The target is a PilZ domain-containing protein from Pseudomonadaceae.

Target sequence: MRRFLRHPSDMPVELVQRKHAFLPRQRLNNISLGGVACNSSKGFRKGTAVELRIPLLGEQARYPGVVAWCRKQQEDSYLVGIAFIDEDTLFRARMVEQVCQIEHYRHQREQELGTVLEVETVAREWIALHAAEFPSTQIH

Starting binder sequence: QSALERAFKRAKKAMKDFQELIDELEKKSNSENKEFAKIFKIALKLGFKDWIKWMYKKEKKEEQQQ

Here is the predicted structure of the unmutated complex.
Amino acid sequence: MRRFLRHPSDMPVELVQRKHAFLPRQRLNNISLGGVACNSSKGFRKGTAVELRIPLLGEQARYPGVVAWCRKQQEDSYLVGIAFIDEDTLFRARMVEQVCQIEHYRHQREQELGTVLEVETVAREWIALHAAEFPSTQIH
Amino acid sequence: QSALERAFKRAKKAMKDFQELIDELEKKSNSENKEFAKIFKIALKLGFKDWIKWMYKKEKKEEQQQ
């Protein structure tokens, strides 16, 4: 659980199956390095080659990996864990997910307080709450 | 060859890639993308040293696993 960051449910995310991709067999054994978990309307088999995309961040926010696990939550709703093709991709994906979590936190705090919050204040607050776990923030 | 040099090189490459994402976000006129870019910049500024430390620990751990 601590090894997979949960992509915020209020932020668009895409999982695209990759065809013709060669992935080393050991990628399935890299689940211990962590990854990203996100909601999907589709189920995927463990080992499926996929690409995690975060459309709000543009075309360069693409992170190739493999499905590490897939859990059905209800009809047409799955939680999918993605392990990435290498450690550098993992770094990039986890950092981007932390940025997404800070943005999600900002929206929550603004709704709770009924006002617009300064971005640096919110970011520092979020980081303080997760200081012992950076960059390996828990999945929530 | 050293774990520290490898960690620094990998962190530098990651920082370049993140800067490209920030640049693309800033080109868009959408206020939401501008706020994203600000959060990205703050996260990079506050986290850069910790990234190098994290990567260094990981490089050392992988050496011990061999």

All structures and effects below are computed predictions, and none has been confirmed by experiment.

The binder's A14, in its first helix, just grazes the target's R92. If I introduce A14->I, does predicted binding go down?

Result: No, it holds steady, and the starting binder remains the working design. Isoleucine reaches the target's D88, F91 and R92, so there is room here, but filling it brings no clear benefit.

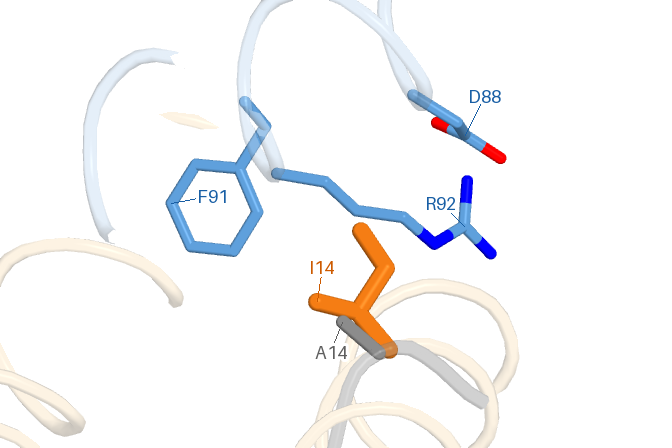
Binder mutation A14->I beside D88, F91 and R92, with the old side chain gray, the new one orange and target residues blue. In every panel, a dashed line is a polar contact in that particular model; only those that persist from model to model count as bonds in the text.

In the binder's second helix, F36 nestles among the target's M11, L56, L57, V99, C100 and E103. I42 meets target V119, E120 and A123, while A43 skims M95 and V99. What does F36->M + I42->A + A43->N do to modelled binding?

Result: It impairs binding, and the variant is dropped. Methionine keeps only M11 and E103, and alanine only E120. Asparagine adds a hydrogen bond to target Q98, which probably cannot repay the lost hydrophobic contact.

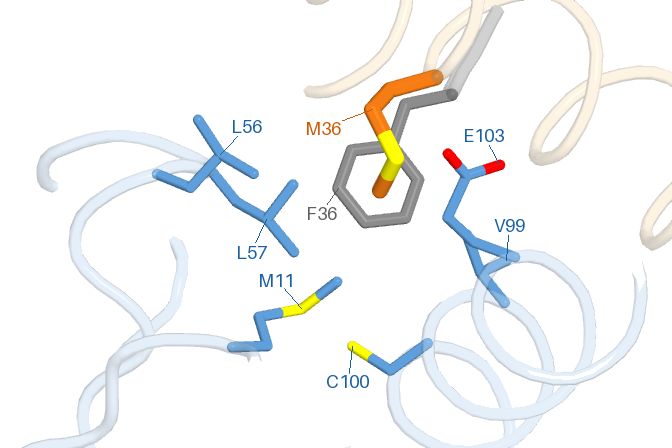
F36->M with target M11, L56, L57, V99, C100 and E103.

Binder F40 rests on target V99, and binder L44 on target M95. What verdict would you give F40->L + L44->F?

Result: Unfavourable; predicted binding goes down. Each new side chain keeps the same partner, so the contacts do not explain the decline.

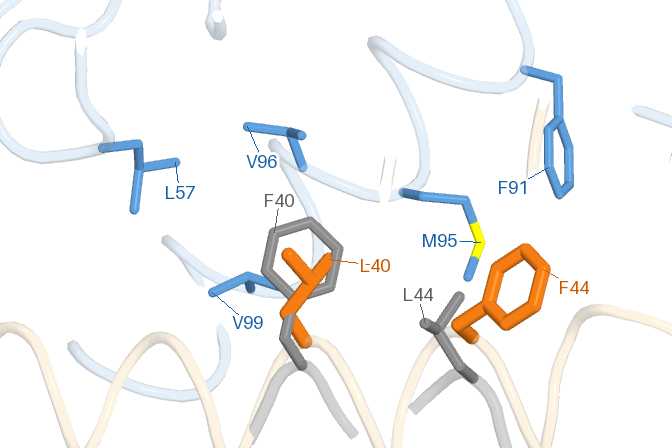
F40->L + L44->F near target F91, M95, V96 and V99.

Binder E35, in the second helix, lies at the fringe of the target's R106 and V119. Would E35->R be expected to raise or lower binding?

Result: Raise it, most likely, and this becomes the working design. Arginine lies along R106 and V119 and forms a salt bridge with target E103. That pairing of opposite charges seems to outweigh having the positive R106 nearby.

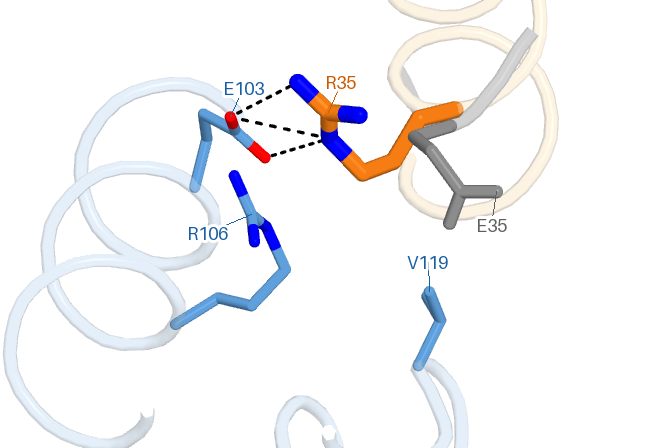
E35->R with target E103, R106 and V119.

Binder F18, in the first helix, sits against target R92 and M95. Binder L46, in the second, touches target R124 and I127. True or false: F18->Q + L46->I would favor predicted binding?

Result: False; it would disfavor binding. Glutamine hydrogen-bonds to the backbone of R92 but leaves M95, and isoleucine keeps only I127. The salt bridge from binder D17 to R92 also disappears. Any of these losses could be responsible.

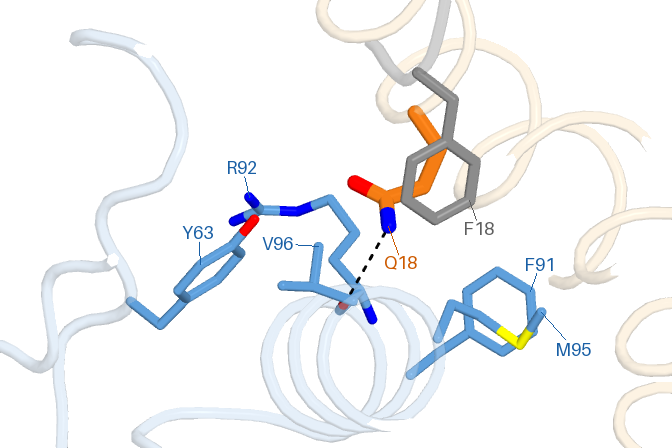
F18->Q near target F91, R92 and M95.

Binder K28 has no lasting contact with the target, while F36 now touches target M11, L56, L57 and E103. If I introduce K28->L + F36->T, does predicted binding go down?

Result: Yes, it drops sharply, and the binder can no longer be placed reliably on the target. A small, polar threonine probably leaves the hydrophobic site underfilled, though an effect of the new leucine cannot be excluded.

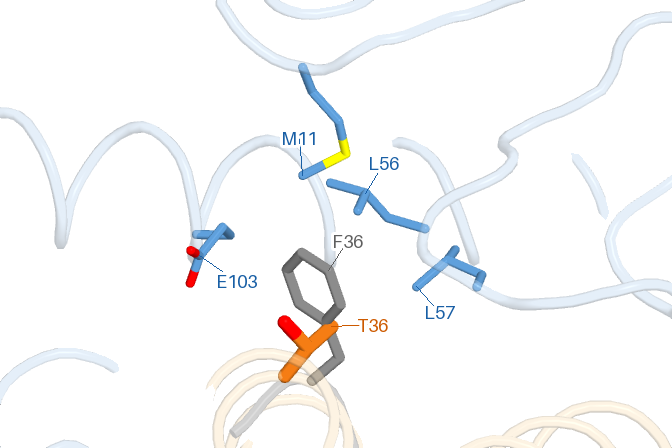
Position 36 of the binder, site of F36->T, with target M11, L56, L57 and E103.

Binder L21, in the first helix, leans on Q60 and A61 in a target loop. What does L21->I do to modelled binding?

Result: It leaves binding about unchanged, so leucine stays. Isoleucine meets the same residues, suggesting that this spot accepts either branching pattern.

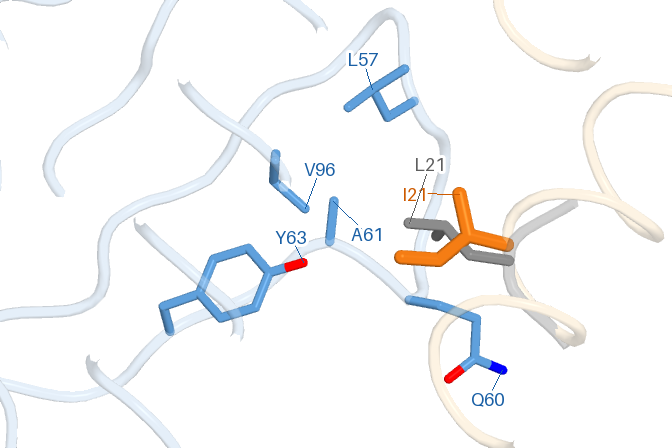
L21->I beside target Q60 and A61.

Binder E32 only brushes target L56, one of the partners of binder F36. What verdict would you give E32->Y + F36->Q?

Result: Strongly unfavourable; predicted binding plunges and no dependable arrangement of the complex emerges. This variant also puts a polar side chain at position 36, which strengthens the suspicion that the site needs a hydrophobic one. The tyrosine's share remains unknown.

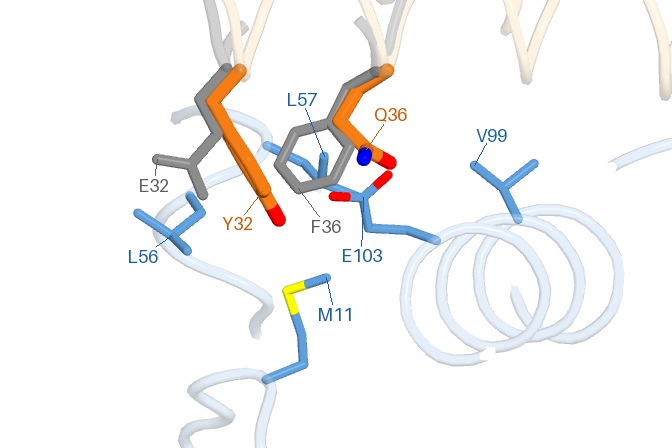
The sites of E32->Y + F36->Q with target M11, L56, L57, V99 and E103.

Binder A14 still has only marginal contact with target R92. Would A14->Y be expected to raise or lower binding?

Result: Neither; it would likely leave binding about unchanged, and alanine stays. Tyrosine settles against the target's D88, F91 and R92 and hydrogen-bonds to D88. As with isoleucine, extra contact here is no guarantee of a better design.

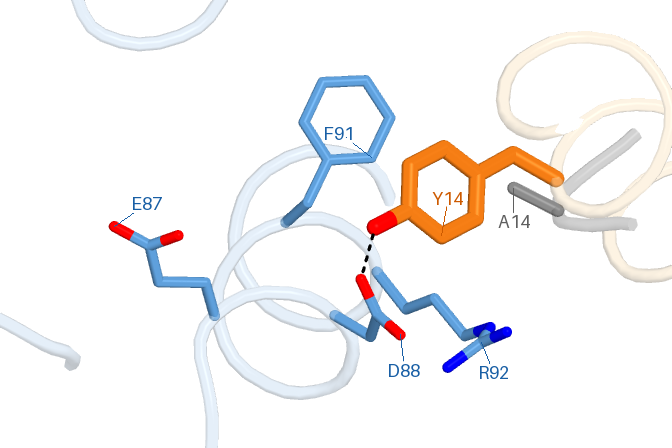
A14->Y with target D88, F91 and R92.

One helical turn from A14, binder F18 holds its place against target R92 and M95. True or false: A14->D + F18->Y would favor predicted binding?

Result: False; it would heavily disfavor binding. Aspartate puts a negative charge close to the target's D88, a plausible source of repulsion. Tyrosine keeps the old partners, adds target F91 and hydrogen-bonds to the R92 backbone, but its hydroxyl may still fit poorly.

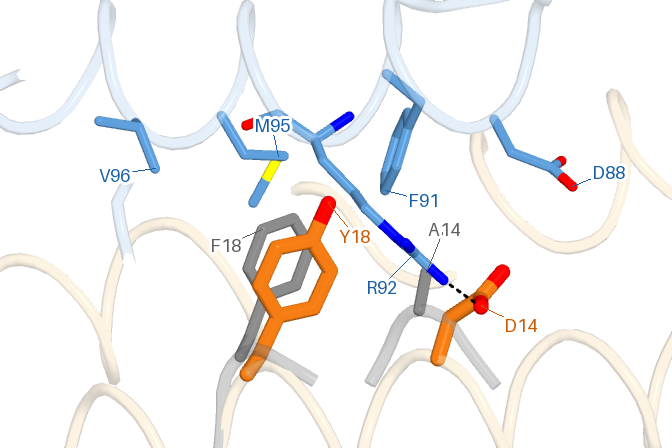
A14->D + F18->Y near target D88, F91, R92 and M95.

Binder R35 pairs with target E103 and lies along R106 and V119. If I introduce R35->Y, does predicted binding go down?

Result: Yes, it drops steeply, so arginine stays. Tyrosine touches the same residues and even hydrogen-bonds to R106, but cannot form the salt bridge. With glutamate also faring worse than arginine, positive charge looks like the useful feature here.

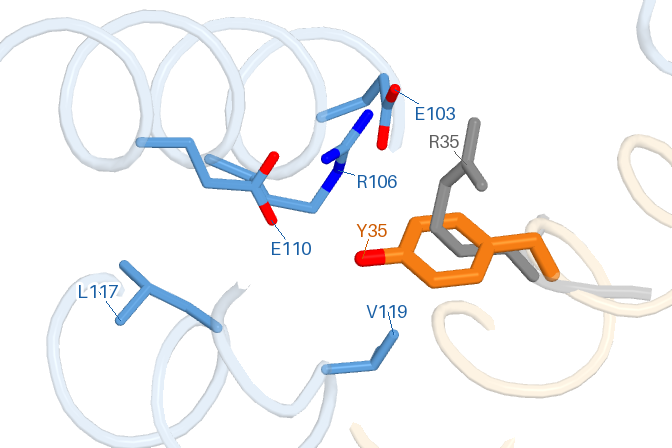
R35->Y with target E103, R106 and V119.

Binder K38 forms a salt bridge with target E118 and touches V119. Its neighbour I39 is tucked among target V99, I102, E103 and V119. What does K38->R + I39->K do to modelled binding?

Result: It impairs binding severely, leaving the binder's position uncertain. Arginine preserves the charge at 38, so the likelier cause is the lysine at 39, which would push a charge into mostly hydrophobic surroundings.

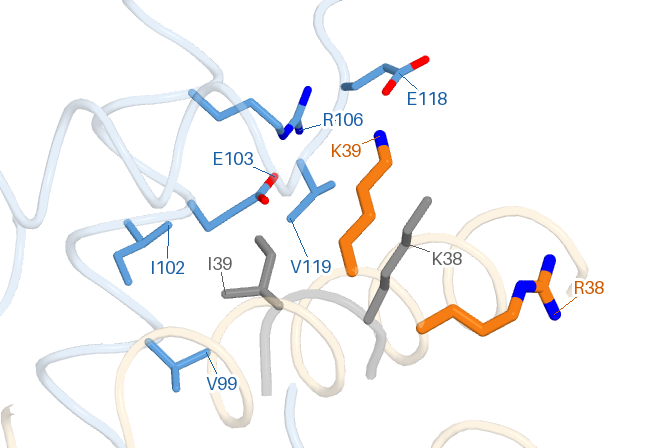
The sites of K38->R + I39->K with target V99, I102, E103, E118 and V119.

Binder W54, late in the second helix, currently lies against P135 near the target's C-terminus. What verdict would you give W54->K?

Result: Favourable; predicted binding goes up, and the mutation joins the working design. Lysine only grazes target S136, but binder A43 now meets target F134 and binder F48 meets F91. Removing the bulky ring may let the helix seat better.

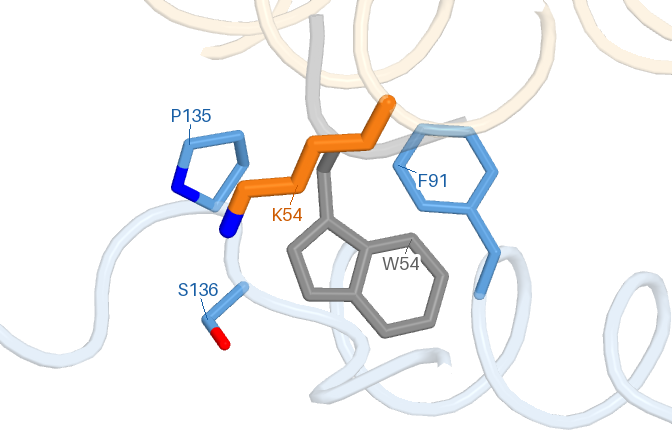
W54->K with target F91, P135 and S136.

Binder F40 now contacts target V96 and V99, while G47, with no side chain, hardly reaches target F134 and P135. Would F40->L + G47->Y be expected to raise or lower binding?

Result: Raise it, most likely, and both are carried forward. Leucine keeps V99, while tyrosine spreads across target M95, Q98 and I127. Filling that space and replacing a flexible glycine within a helix could both help, though neither mutation is tested alone.

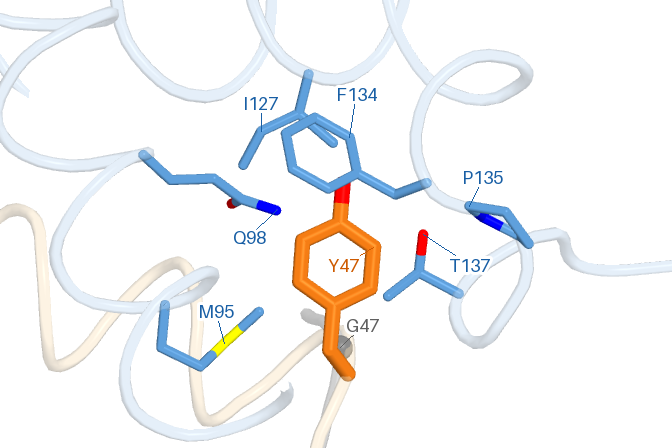
G47->Y with target M95, Q98, I127, F134 and P135.

Binder A14 now has no persistent partner. Binder E24, further along the first helix, touches target G58 and hydrogen-bonds to the backbone of E59. True or false: A14->I + E24->F would favor predicted binding?

Result: True, and the working design takes both. Isoleucine meets target D88 and F91, while phenylalanine trades the hydrogen bond for contact with L57 and G58. The earlier neutral result for A14->I hints that the ring matters more, but the surrounding binder has changed since then.

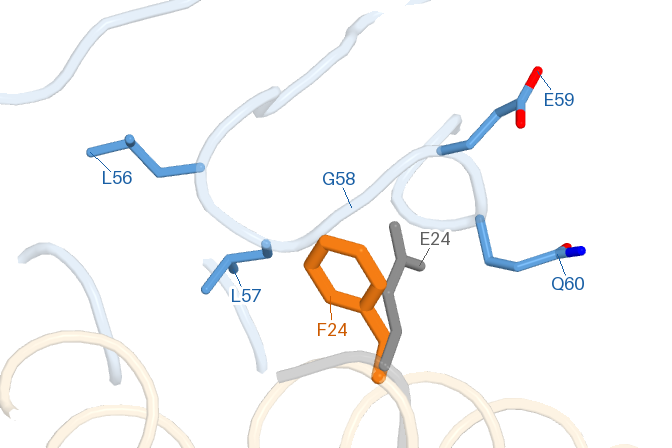
E24->F beside target L57, G58 and E59.

Binder F24 lies on target L57 and G58, F36 on L56, L57, V99 and E103, and W51 on D88 and F91. If I introduce F24->T + F36->L + W51->Y, does predicted binding go down?

Result: No, it goes up, and all three are kept. Threonine just skims target Q60, so a ring at 24 is dispensable in this combination. Leucine stays hydrophobic and retains L56, V99 and E103. Tyrosine keeps D88 and F91 while hydrogen-bonding to the D88 side chain and the backbone of target E87 and D88. Those bonds are an appealing explanation, but the credit cannot be divided.

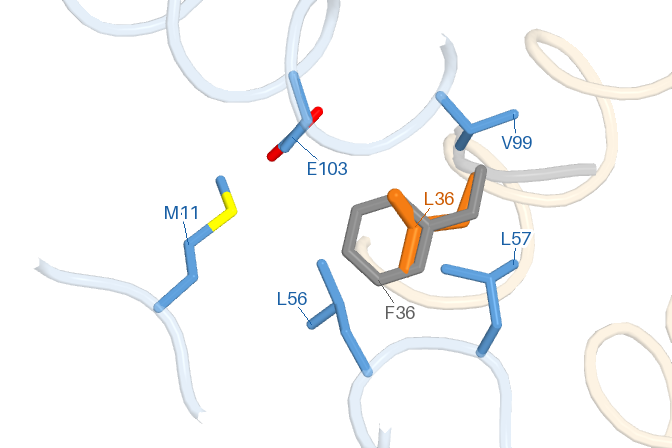
F36->L with target L56, L57, V99 and E103.

Binder L21 touches target Q60 and A61, I42 touches E120 and A123, and L46 now only skirts R124 and I127. What does L21->I + I42->V + L46->Y do to modelled binding?

Result: It leaves binding much the same, and none is adopted. Isoleucine makes only light contact, valine keeps both partners, and tyrosine lies more fully against R124 and I127. These positions may be tolerant, or small gains and losses may cancel.

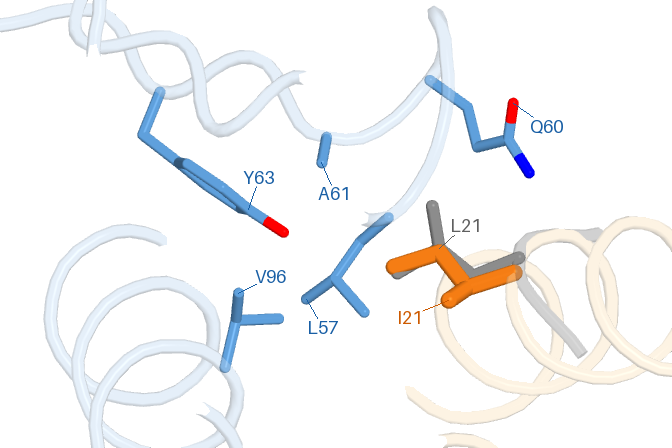
L21->I with target L57, Q60, A61, Y63 and V96.

Binder D17 forms a salt bridge with target R92, and F18 is now cradled by target F91, R92 and M95. What verdict would you give D17->N + F18->I?

Result: Very unfavourable; predicted binding falls a long way. Asparagine offers R92 a hydrogen bond but no opposite charge, and isoleucine keeps only F91. Binder L21 also slips off target Q60 and A61. Weakening both holds on R92 probably unsettles the first helix.

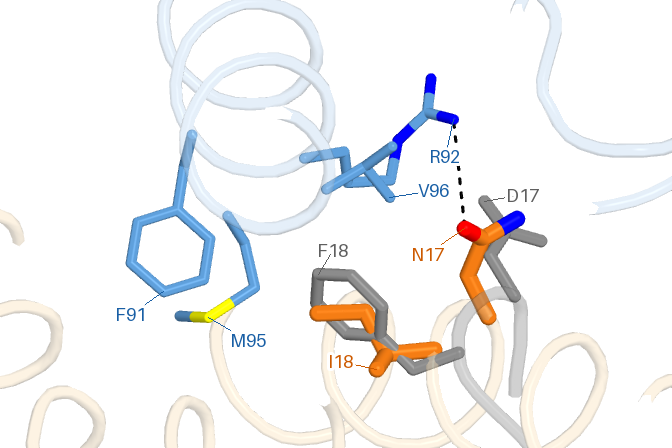
D17->N + F18->I with target F91, R92 and M95.

Binder L44 rests against target M95, and binder F48 against target F91. Would L44->F + F48->G be expected to raise or lower binding?

Result: Lower it, most likely, so the working design stands. Phenylalanine at 44 still meets M95, but glycine gives up nearly all contact with F91 and may loosen the helix. L44->F has now appeared in two unfavourable variants, so it may share the blame.

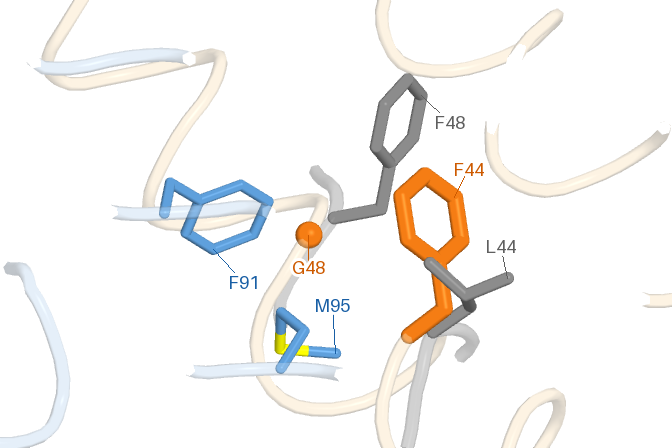
L44->F + F48->G with target F91 and M95.

The best design overall carries A14->I + E24->T + E35->R + F36->L + F40->L + G47->Y + W51->Y + W54->K. It is predicted to bind far better than the starting binder, with a confidently modelled interface.

Final binder sequence: QSALERAFKRAKKIMKDFQELIDTLEKKSNSENKRLAKILKIALKLYFKDYIKKMYKKEKKEEQQQ

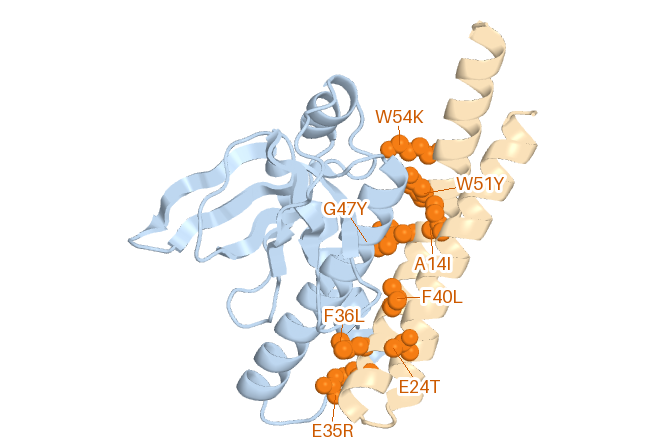
The final complex, with the target pale blue, the binder pale orange and side chains that differ from the start as orange spheres.

The predictions favor a binder that covers the hydrophobic face of the target helix bearing F91, M95, V99 and I102. Binder F18, Y47 and F48 gather around F91, with F18, L44 and Y47 covering M95. Aliphatic L36, I39 and L40 surround V99, and position 36, where phenylalanine also serves, reaches target L56.

Around this core, the predictions favor complementary polar groups: arginine at binder 35 for target E103, aspartate at 17 for R92, and tyrosine at 51 to hydrogen-bond near E87 and D88. Binder R10 and K58 add salt bridges to that acidic pair. Lysine is preferred over tryptophan at 54, while position 14 accepts uncharged side chains of several sizes and 21 takes leucine or isoleucine.

The predictions argue against polar residues at binder 36, charge at 39, an acid at 14, glycine at 48, phenylalanine at 44 and replacing F18, although each of these warnings comes from combined mutations. The clearest thing to avoid is giving up the positive charge at 35 that faces the target's E103.